# Mutational analysis of a nanobody designed against an ASCH domain-containing protein

The target is an ASCH domain-containing protein from Verrucomicrobia bacterium SCN 57-15.

Target sequence: MILSFGLAKAPALAKTKTVTRRDWSDKYASQFRPGTIHSAWTAAPYARGKFIGKIEIISIQREALVNLSKSREYAREELRKEGGLWTLPEFLKLFEELRFGHPFRVEFKWL

Starting nanobody (numbered sequentially, not by an antibody scheme): QVQLVESGGGLVQAGGSLRLSCAASGSARFLDAMGWYRQAPGKERELVAAINLYEGDTYYADSVKGRFTISRDNAKNTVYLQMNSLKPEDTAVYYCAADGDMRGKRYWGQGTQVTVSS

A model of the two together, with the target as the first chain:
């Protein structure tokens, strides 16, 4: 299975990103069970994406995006795991239309 | 979710030009690639051109290289297909496609008819 990291390319290439939030259906998310191994790419191969490395899923669950606003310590740690590209206001604005939804929070490790 | 709306199709003489547009709305900033497919009557849908939405890299099918150009306008979440030197064999329904994950969800537009008369 393949995950693309175009939006957060730099921390994915540096392999410092260990959490990603995805607006997936339940059916699509079901292929990313804990312990499964997948390939990380900068974009789709047919769009000239480059292979970054392999990842193992640690956890996957829906999490309300507003949870990041409930604890400064939680937000700081999560933003670091997302790659450290954004402040909390910037991250929330980036995902503005998902603010009241429950995107999948996917935690993974690089192999 | 993402919605794709194509425009710009029509009837054109051989040797002419058309410019197709595909506007993406919804969660479009999670897209990493967009492209154009076409389907002629009695044939399978084929990839014509694609663009990487982050790097800007492009792909073209051999049958359209040098005649078609894919481009993007990130401010409007829109991709374009400039089709020059059109041939009758380019006649097809052209579909915009977008991918938010390379193996997951592909979004499709409704299609726009391009007809090239000889």
């Amino acid at each position: 299975m393949i995950l693309s990291f175009g939006l957060a390319k730099a921390p994915a290439l540096a392999k410092t990103k260990t959490v990603t939030r995805r607006d997936w259906s339940d059916k699509y998310a079901s292929q990313f069970r804990p312990g499964t191994i997948h390939s990380a790419w900068t974009a789709a191969p047919y769009a000239r994406g480059k292979f970054i490395g392999k990842i193992e899923i640690i956890s996957i669950q829906r999490e309300a995006l507003v949870n990041l606003s409930k604890s400064r310590e939680y937000a700081r740690e999560e933003l670091r795991k997302e790659g450290g590209l954004w402040t909390l206001p910037e991250f929330l604005k980036l995902f503005e239309e998902l603010r009241f939804g429950h995107p999948f929070r996917v935690e993974f490790k690089w192999l | 979710q993402v919605q794709l709306v194509e425009s710009g199709g029509g009837l054109v003489q051989a040797g002419g030009s058309l410019r197709l547009s595909c506007a993406a709305s919804g969660s479009a900033r999670f897209l990493d690639a967009m492209g154009w497919y076409r389907q002629a009557p009695g044939k399978e849908r084929e990839l014509v051109a694609a663009i990487n939405l982050y790097e800007g890299d492009t792909y073209y099918a051999d049958s359209v290289k040098g005649r078609f150009t894919i481009s993007r306008d990130n401010a409007k979440n829109t991709v374009y297909l400039q089709m020059n030197s059109l041939k009758p064999e380019d006649t097809a329904v052209y579909y915009c496609a977008a991918d938010g994950d390379m193996r997951g969800k592909r979004y499709w537009g409704q299609g726009t008819q391009v007809t090239v008369s000889s």

All structures and outcomes below are computed rather than measured, and remain unverified predictions.

## 1. R29Y/Y59H

The predicted effect of R29Y/Y59H is to weaken binding. In the starting nanobody, R29 in CDR1 packs against the target's helical L94, hydrogen-bonds to its backbone and forms a salt bridge with target E97, while Y59 in CDR2 only grazes target Y46 and R48. The candidate has no reliable docked structure. Tyrosine cannot form the salt bridge, but either mutation could be responsible.

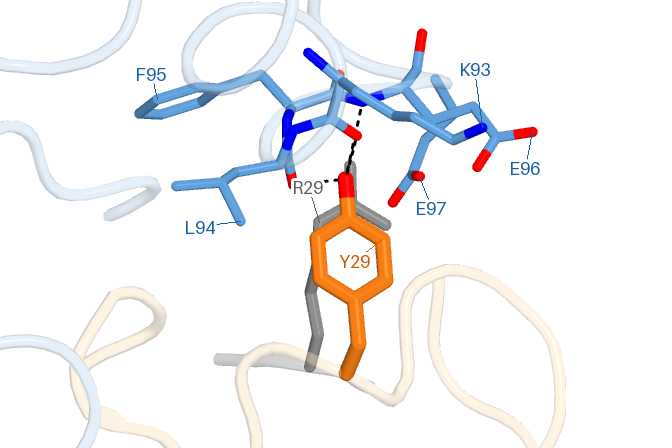
R29Y beside target residues K93 to E97, with the old side chain gray, the new one orange and the target's residues blue, as in all close-ups. The close-ups each come from a single predicted structure, whose polar contacts are dashed; the text counts only contacts that most of the models share.

## 2. E55Q

Once E55Q is made, the modelled interaction with the target is undermined. E55, in CDR2, lies against the target's helical K9 and forms a salt bridge with it. Glutamine is similar in size but neutral, and the complex can no longer be placed with confidence. A negative charge near this lysine therefore seems to matter.

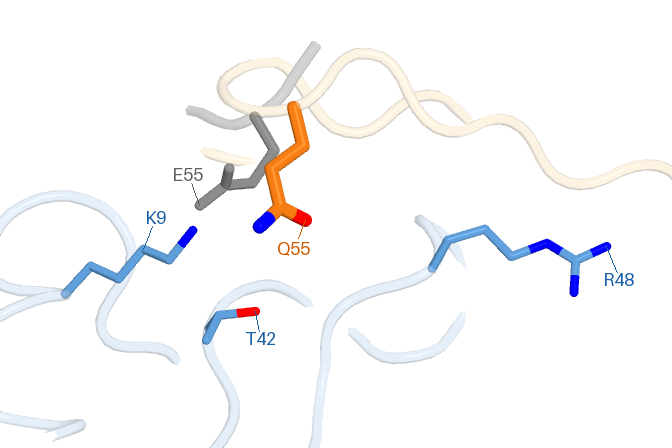
E55Q with target K9, T42 and R48.

## 3. S27N/N52Y/D101M/M102F

Predicted affinity with S27N/N52Y/D101M/M102F declines from that of the best design so far. The original residues contribute little directly: S27 brushes target D23 and E97, N52 brushes target A43, A47 and R48, D101 brushes target S4, R22 and W24, and M102 has no stable contact. No dependable binding mode emerges. The replacements are bulkier and may crowd the interface, though their effects cannot be separated.

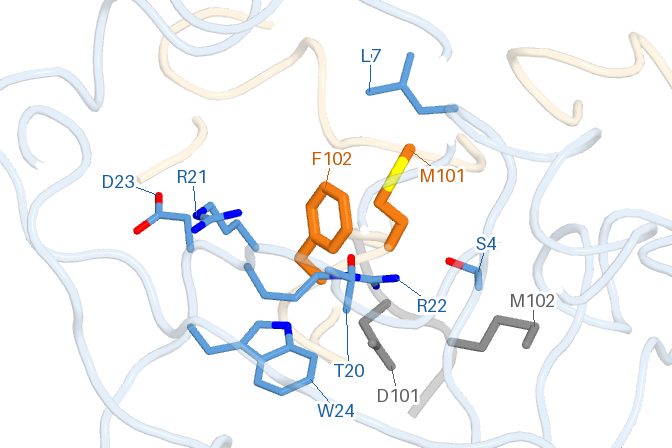
M102F and D101M laid onto the earlier design's pose, near target S4, L7 and T20 to W24.

## 4. G104M

With G104M, the nanobody is predicted to bind more loosely. The backbone of G104, in CDR3, hydrogen-bonds to the target's helical Y28, and the mutant has no well-defined placement. Glycine permits backbone conformations that other residues disfavor, so methionine may distort the loop or simply lack room.

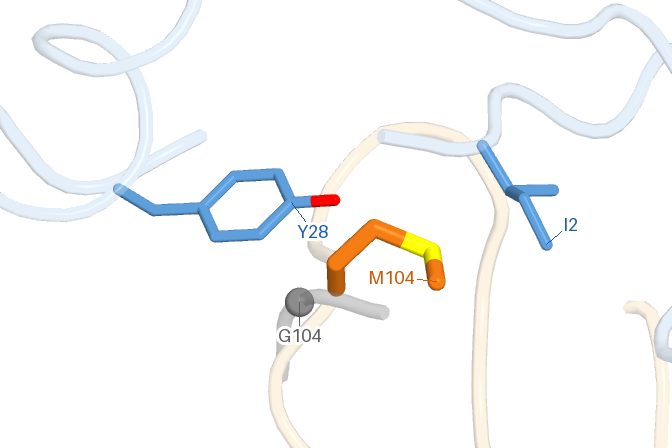
G104M laid onto the earlier design's pose, near target I2 and Y28.

## 5. R29K/D57L

The expected effect of R29K/D57L is to leave binding about as it is. K29 still packs against target L94, but its hydrogen bond goes to the backbone of target K93, and the salt bridge with E97 disappears. In CDR2, L57 rests against target R48 as the aspartate did. Unless the mutations offset each other, neither that salt bridge nor the charge at binder position 57 is essential. The starting design is retained.

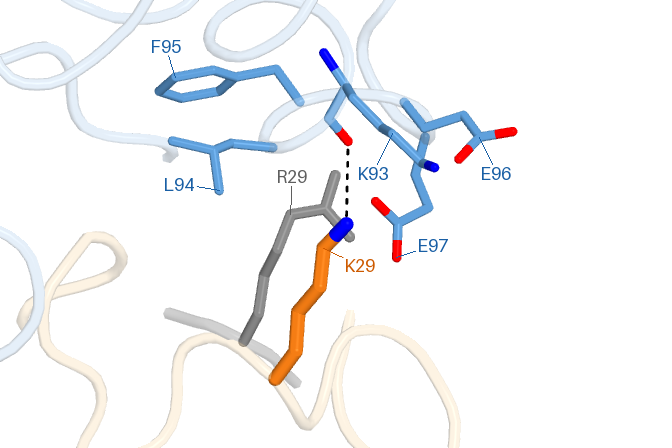
R29K beside target residues K93 to E97.

## 6. D101M

Once D101M is made on its own, the predicted interaction is weakened. D101, in CDR3, makes only glancing contact with target S4, R22 and W24, yet methionine here leaves no credible docked structure. A long, nonpolar side chain probably fits poorly beside the polar groups of these target strands. This mutation could by itself account for the decline of candidate 3.

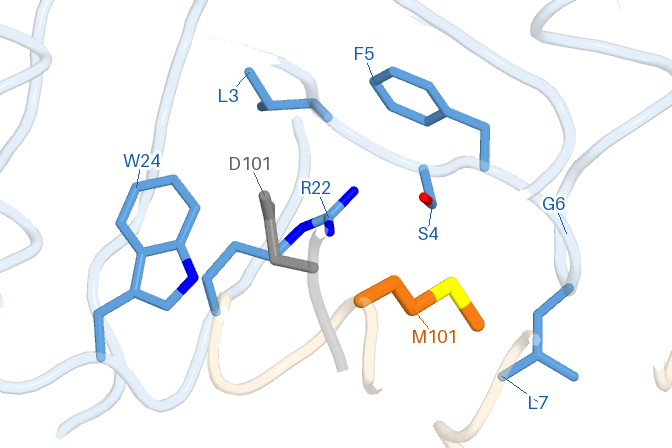
D101M with target L3 to L7, R22 and W24.

## 7. Y59R/D101S

Predicted affinity with Y59R/D101S improves greatly on that of the best design so far. R59 packs against target Y46 and R48, which the tyrosine only skimmed. S101 settles against target S4 and hydrogen-bonds to its backbone and to target R22, while its own backbone bonds to R22 and W24. The neighboring M102 gains packing on R22 and a backbone hydrogen bond to W24, although binder D32 loses its bond to S4.

A small hydroxyl side chain plausibly lets CDR3 approach the strands more closely, but R59 may share the credit. Both mutations are carried forward.

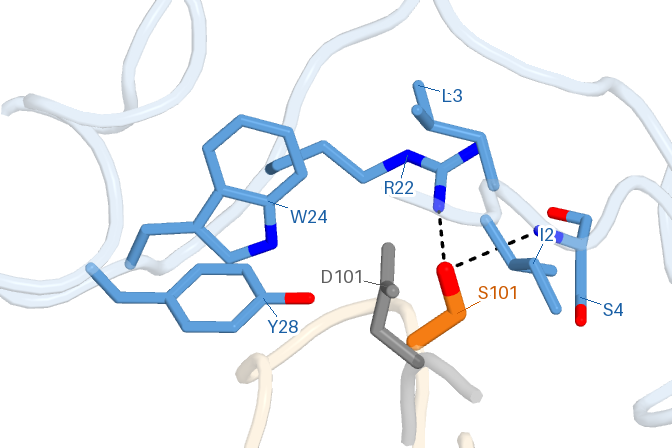
D101S with target I2 to S4, R22, W24 and Y28.

## 8. M34V

With M34V, the nanobody is predicted to bind more tightly. M34, in CDR1, has no persistent target contact, and valine only just reaches target Y46, so contacts do not explain the gain. This position usually faces the core of a nanobody, where a β-branched residue might help to position the loop. V34 is retained.

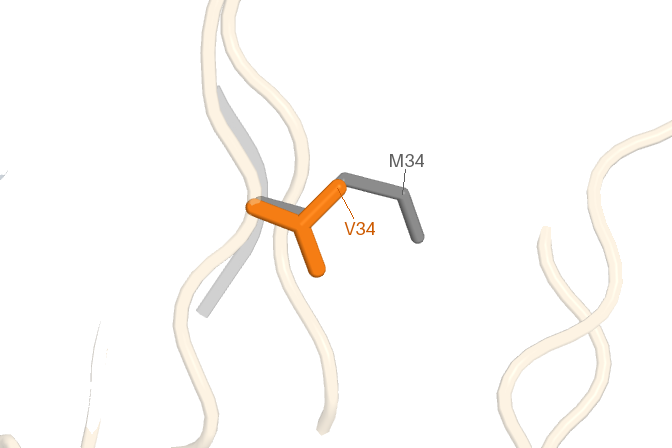
M34V, with no target residue close enough to be drawn.

## 9. F30S/A33L/S101V/M102Q

The computed effect of F30S/A33L/S101V/M102Q is to weaken binding severely. In the best design so far, F30 packs against target L7, F95 and E97, and A33 against target Y46. S101 hydrogen-bonds to target S4, R22 and W24, while M102 lies on target R22 and F95 and bonds through its backbone to D23 and W24.

The candidate yields no trustworthy complex. Losing an aromatic ring and a hydroxyl, adding bulk beside Y46 and making position 102 polar could each contribute.

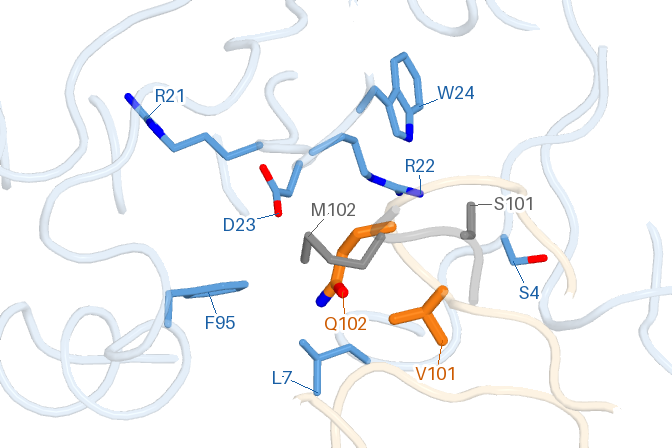
M102Q and S101V laid onto the earlier design's pose, near target S4, L7, R21 to W24 and F95.

## 10. E55G/D57G/S101N/R106N

Once E55G/D57G/S101N/R106N is introduced, the modelled interaction is badly undermined, and the docking becomes uncertain. The glycines remove the side chains that meet target K9 and R48, and may loosen CDR2. Asparagine is larger than the serine fitted against target S4 and R22, while binder R106 had only marginal contact with target Y46. The loss of charge at position 55 recalls candidate 2, but no mutation is isolated.

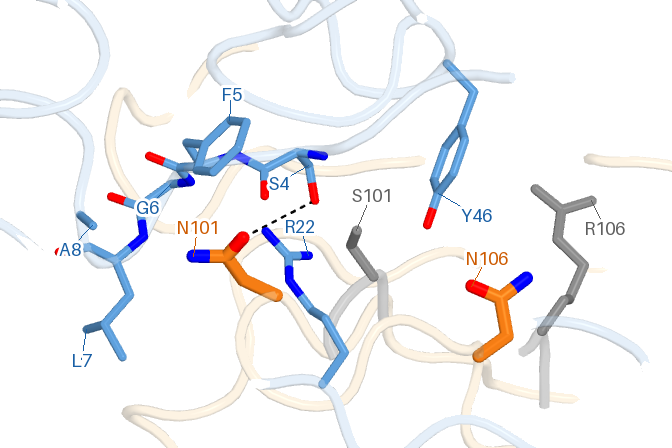
S101N and R106N with target S4 to A8, R22 and Y46.

## 11. F30S/A50V/D99R/R106T

Predicted affinity with F30S/A50V/D99R/R106T falls far below that of the best design so far. Binder A50 and D99 both pack against target Y46, D99 also hydrogen-bonds to it, and R106 lies at its edge. These mutations add bulk and reverse a charge around that tyrosine, while F30S removes the ring lying on target L7 and F95. No convincing placement remains, and disruption of either patch could be the cause.

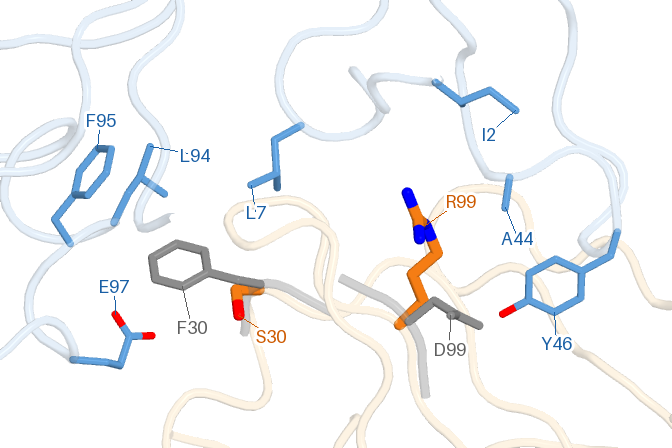
F30S and D99R with target L7, A44, Y46, L94, F95 and E97.

## 12. F30Y

With F30Y, the nanobody is predicted to bind much more loosely. Phenylalanine packs against target L7, F95 and E97, whereas tyrosine packs against L94 and hydrogen-bonds to the backbones of L94 and F95. Binder R29 gains a bond to the backbone of target K93 and a salt bridge with target E96. In this sequence context, the added polar contacts apparently fail to compensate for displacing the ring.

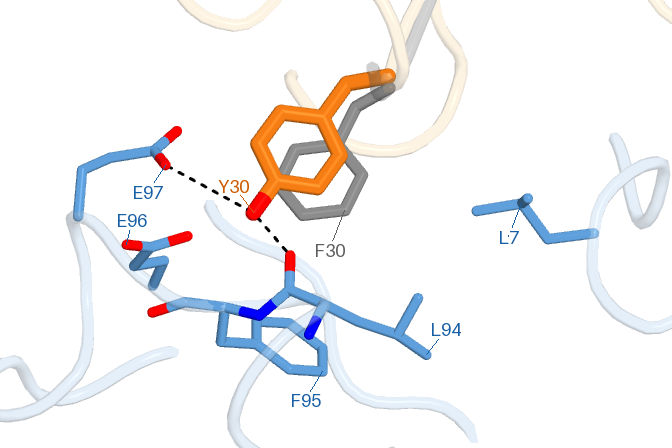
F30Y with target L7 and L94 to E97.

## 13. S27I/F30Y/D32E/G100D

The predicted effect of S27I/F30Y/D32E/G100D is to strengthen binding. In CDR1, I27 exchanges the serine's hydrogen bond to target E97 for packing against target L98 and R99. Y30 now packs against target L7, L94 and L98 and hydrogen-bonds to E97. Where D32 scarcely reached target S4, the longer E32 bonds to it and to the backbone of target A44, and packs against A43. Binder position 100 makes no lasting contact before or after.

Binder R29 gains a salt bridge with E97, and M102 gains packing on target L7 and F100, while S101 loses its contacts with S4 and a hydrogen bond to R22. Since F30Y alone is unfavorable, its companions evidently accommodate or outweigh it. All four mutations are carried forward.

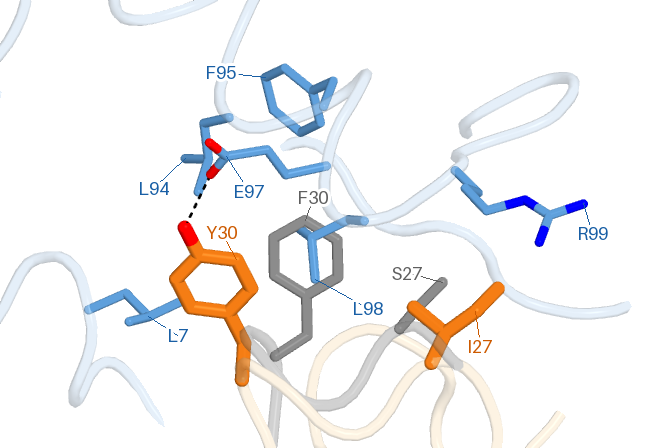
F30Y and S27I with target L7, L94, F95 and E97 to R99.

## 14. E55D

Once E55D is made, the computed interaction is strengthened, although the shorter aspartate loses the salt bridge and hardly contacts target K9. Y30 gains a hydrogen bond to the backbone of target L94, and E32 and A50 gain packing on target A44 and A47, respectively. I27 leaves target L98 and R99, and Y30 leaves L7.

Read alongside E55Q, this suggests that the negative charge matters more than a direct salt bridge, and that a shorter acid lets the nanobody settle differently. D55 is retained.

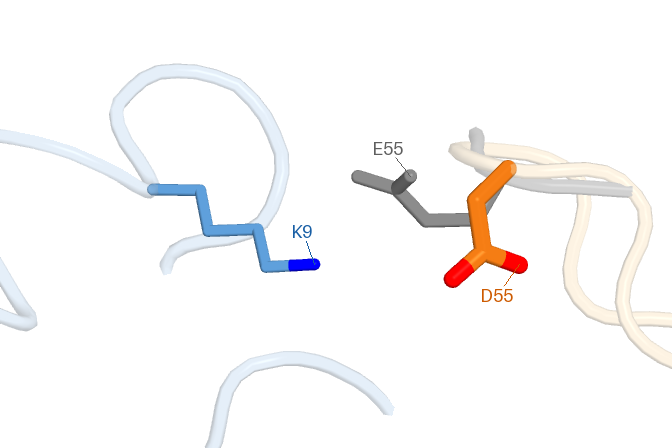
E55D with target K9.

## 15. Y30F

Predicted affinity with Y30F shows no real departure from that of the best design so far. Y30 hydrogen-bonds to the backbone of target L94 and packs against L94 and L98. Phenylalanine gives up that bond and packs against target L7, L94 and F95, while binder R103 gains contact with target D23. Either ring appears acceptable in this background, so the hydroxyl is unlikely to explain the gain of candidate 13. Y30 stays.

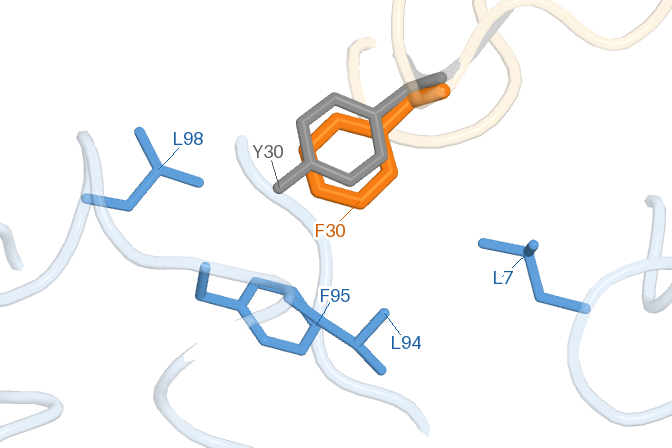
Y30F with target L7, L94, F95 and L98.

## 16. Y54L

With Y54L, the nanobody is predicted to bind less tightly. Y54, in CDR2, spans target loop residues G6, L7 and A43, whereas leucine reaches only G6. Binder E32 also loses packing on target A44, and A50 and N52 lose it on A47. R29 gains a hydrogen bond to the backbone of target K93, but the broad ring seems more valuable, perhaps because it bridges two target loops.

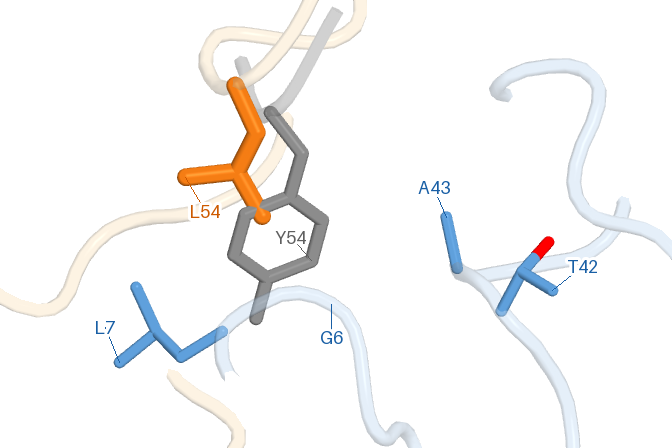
Y54L with target G6, L7, T42 and A43.

## 17. I27V

The expected effect of I27V is to leave binding essentially unchanged. Both side chains pack against target E97, and binder R29 gains a salt bridge with target E96 to no evident benefit. The extra carbon of isoleucine appears dispensable at this edge of the interface. The design keeps I27.

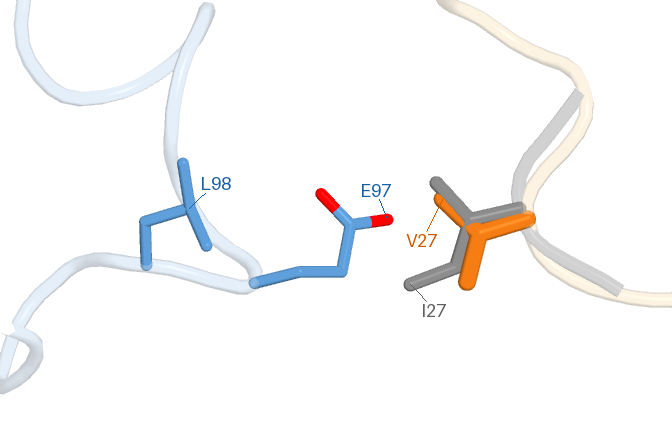
I27V with target E97 and L98.

## 18. G35M/N52D

Once G35M/N52D is introduced, the predicted interaction is greatly weakened, and no reliable complex is obtained. Binder G35 lies at the fringe of target Y46, and N52 packs against target A47. Methionine may occupy space that Y46 needs, while aspartate puts a charge against a nonpolar residue. The two effects cannot be distinguished.

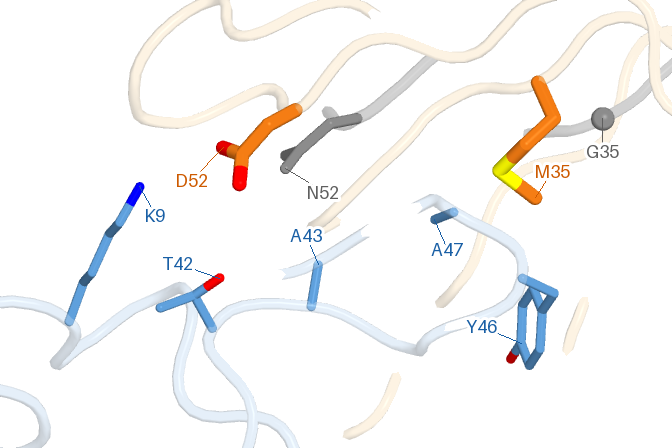
N52D and G35M with target K9, T42, A43, Y46 and A47.

## The best design and what the target favors

The best design overall is candidate 14, which carries S27I/F30Y/D32E/M34V/E55D/Y59R/G100D/D101S. It is predicted to bind far better than the starting nanobody, through a confidently modelled interface.

Final sequence: QVQLVESGGGLVQAGGSLRLSCAASGIARYLEAVGWYRQAPGKERELVAAINLYDGDTRYADSVKGRFTISRDNAKNTVYLQMNSLKPEDTAVYYCAADDSMRGKRYWGQGTQVTVSS

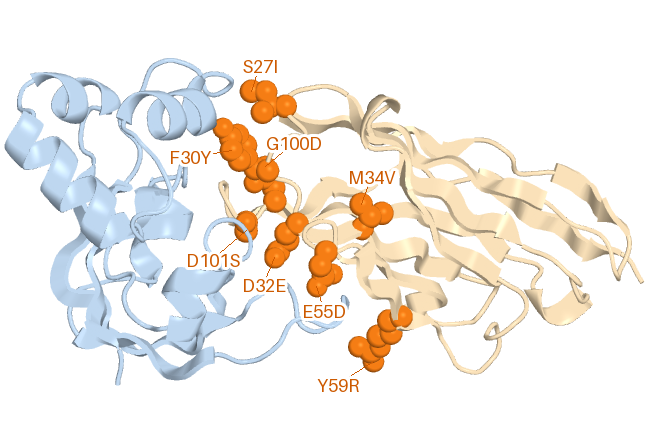
The final complex, with the target pale blue, the binder pale orange and side chains that differ from the start shown as orange spheres.

The predictions favor a binder that encloses the target's Y46 loop. Binder A33, L47, A50 and D99 pack around the tyrosine, D99 hydrogen-bonds to it, and R59 bonds to its backbone. Binder residues 57 to 59 meet target R48, and E32 links target S4 to A44. Small residues seem preferable at positions 33, 35 and 50, although larger ones appear only alongside other mutations.

On either side, the models favor aromatic rings: tyrosine at binder position 54 across target G6, L7 and A43, and phenylalanine or, in a suitable background, tyrosine at position 30 against target L94. Position 55 favors an acid near target K9, with aspartate ahead of glutamate. In CDR3, serine at position 101 and methionine at 102 accompany backbone hydrogen bonds to target R22 and D23, and R103 forms a salt bridge with D23. Valine is preferred to methionine at position 34, while positions 27, 29 and 57 allow some variation.

The predictions disfavor methionine at binder position 101 or 104, a neutral residue at 55, the loss of either aromatic ring and probably added bulk around target Y46. They also caution against adding polar contacts at the expense of packing, since extra hydrogen bonds and salt bridges do not reliably raise computed affinity.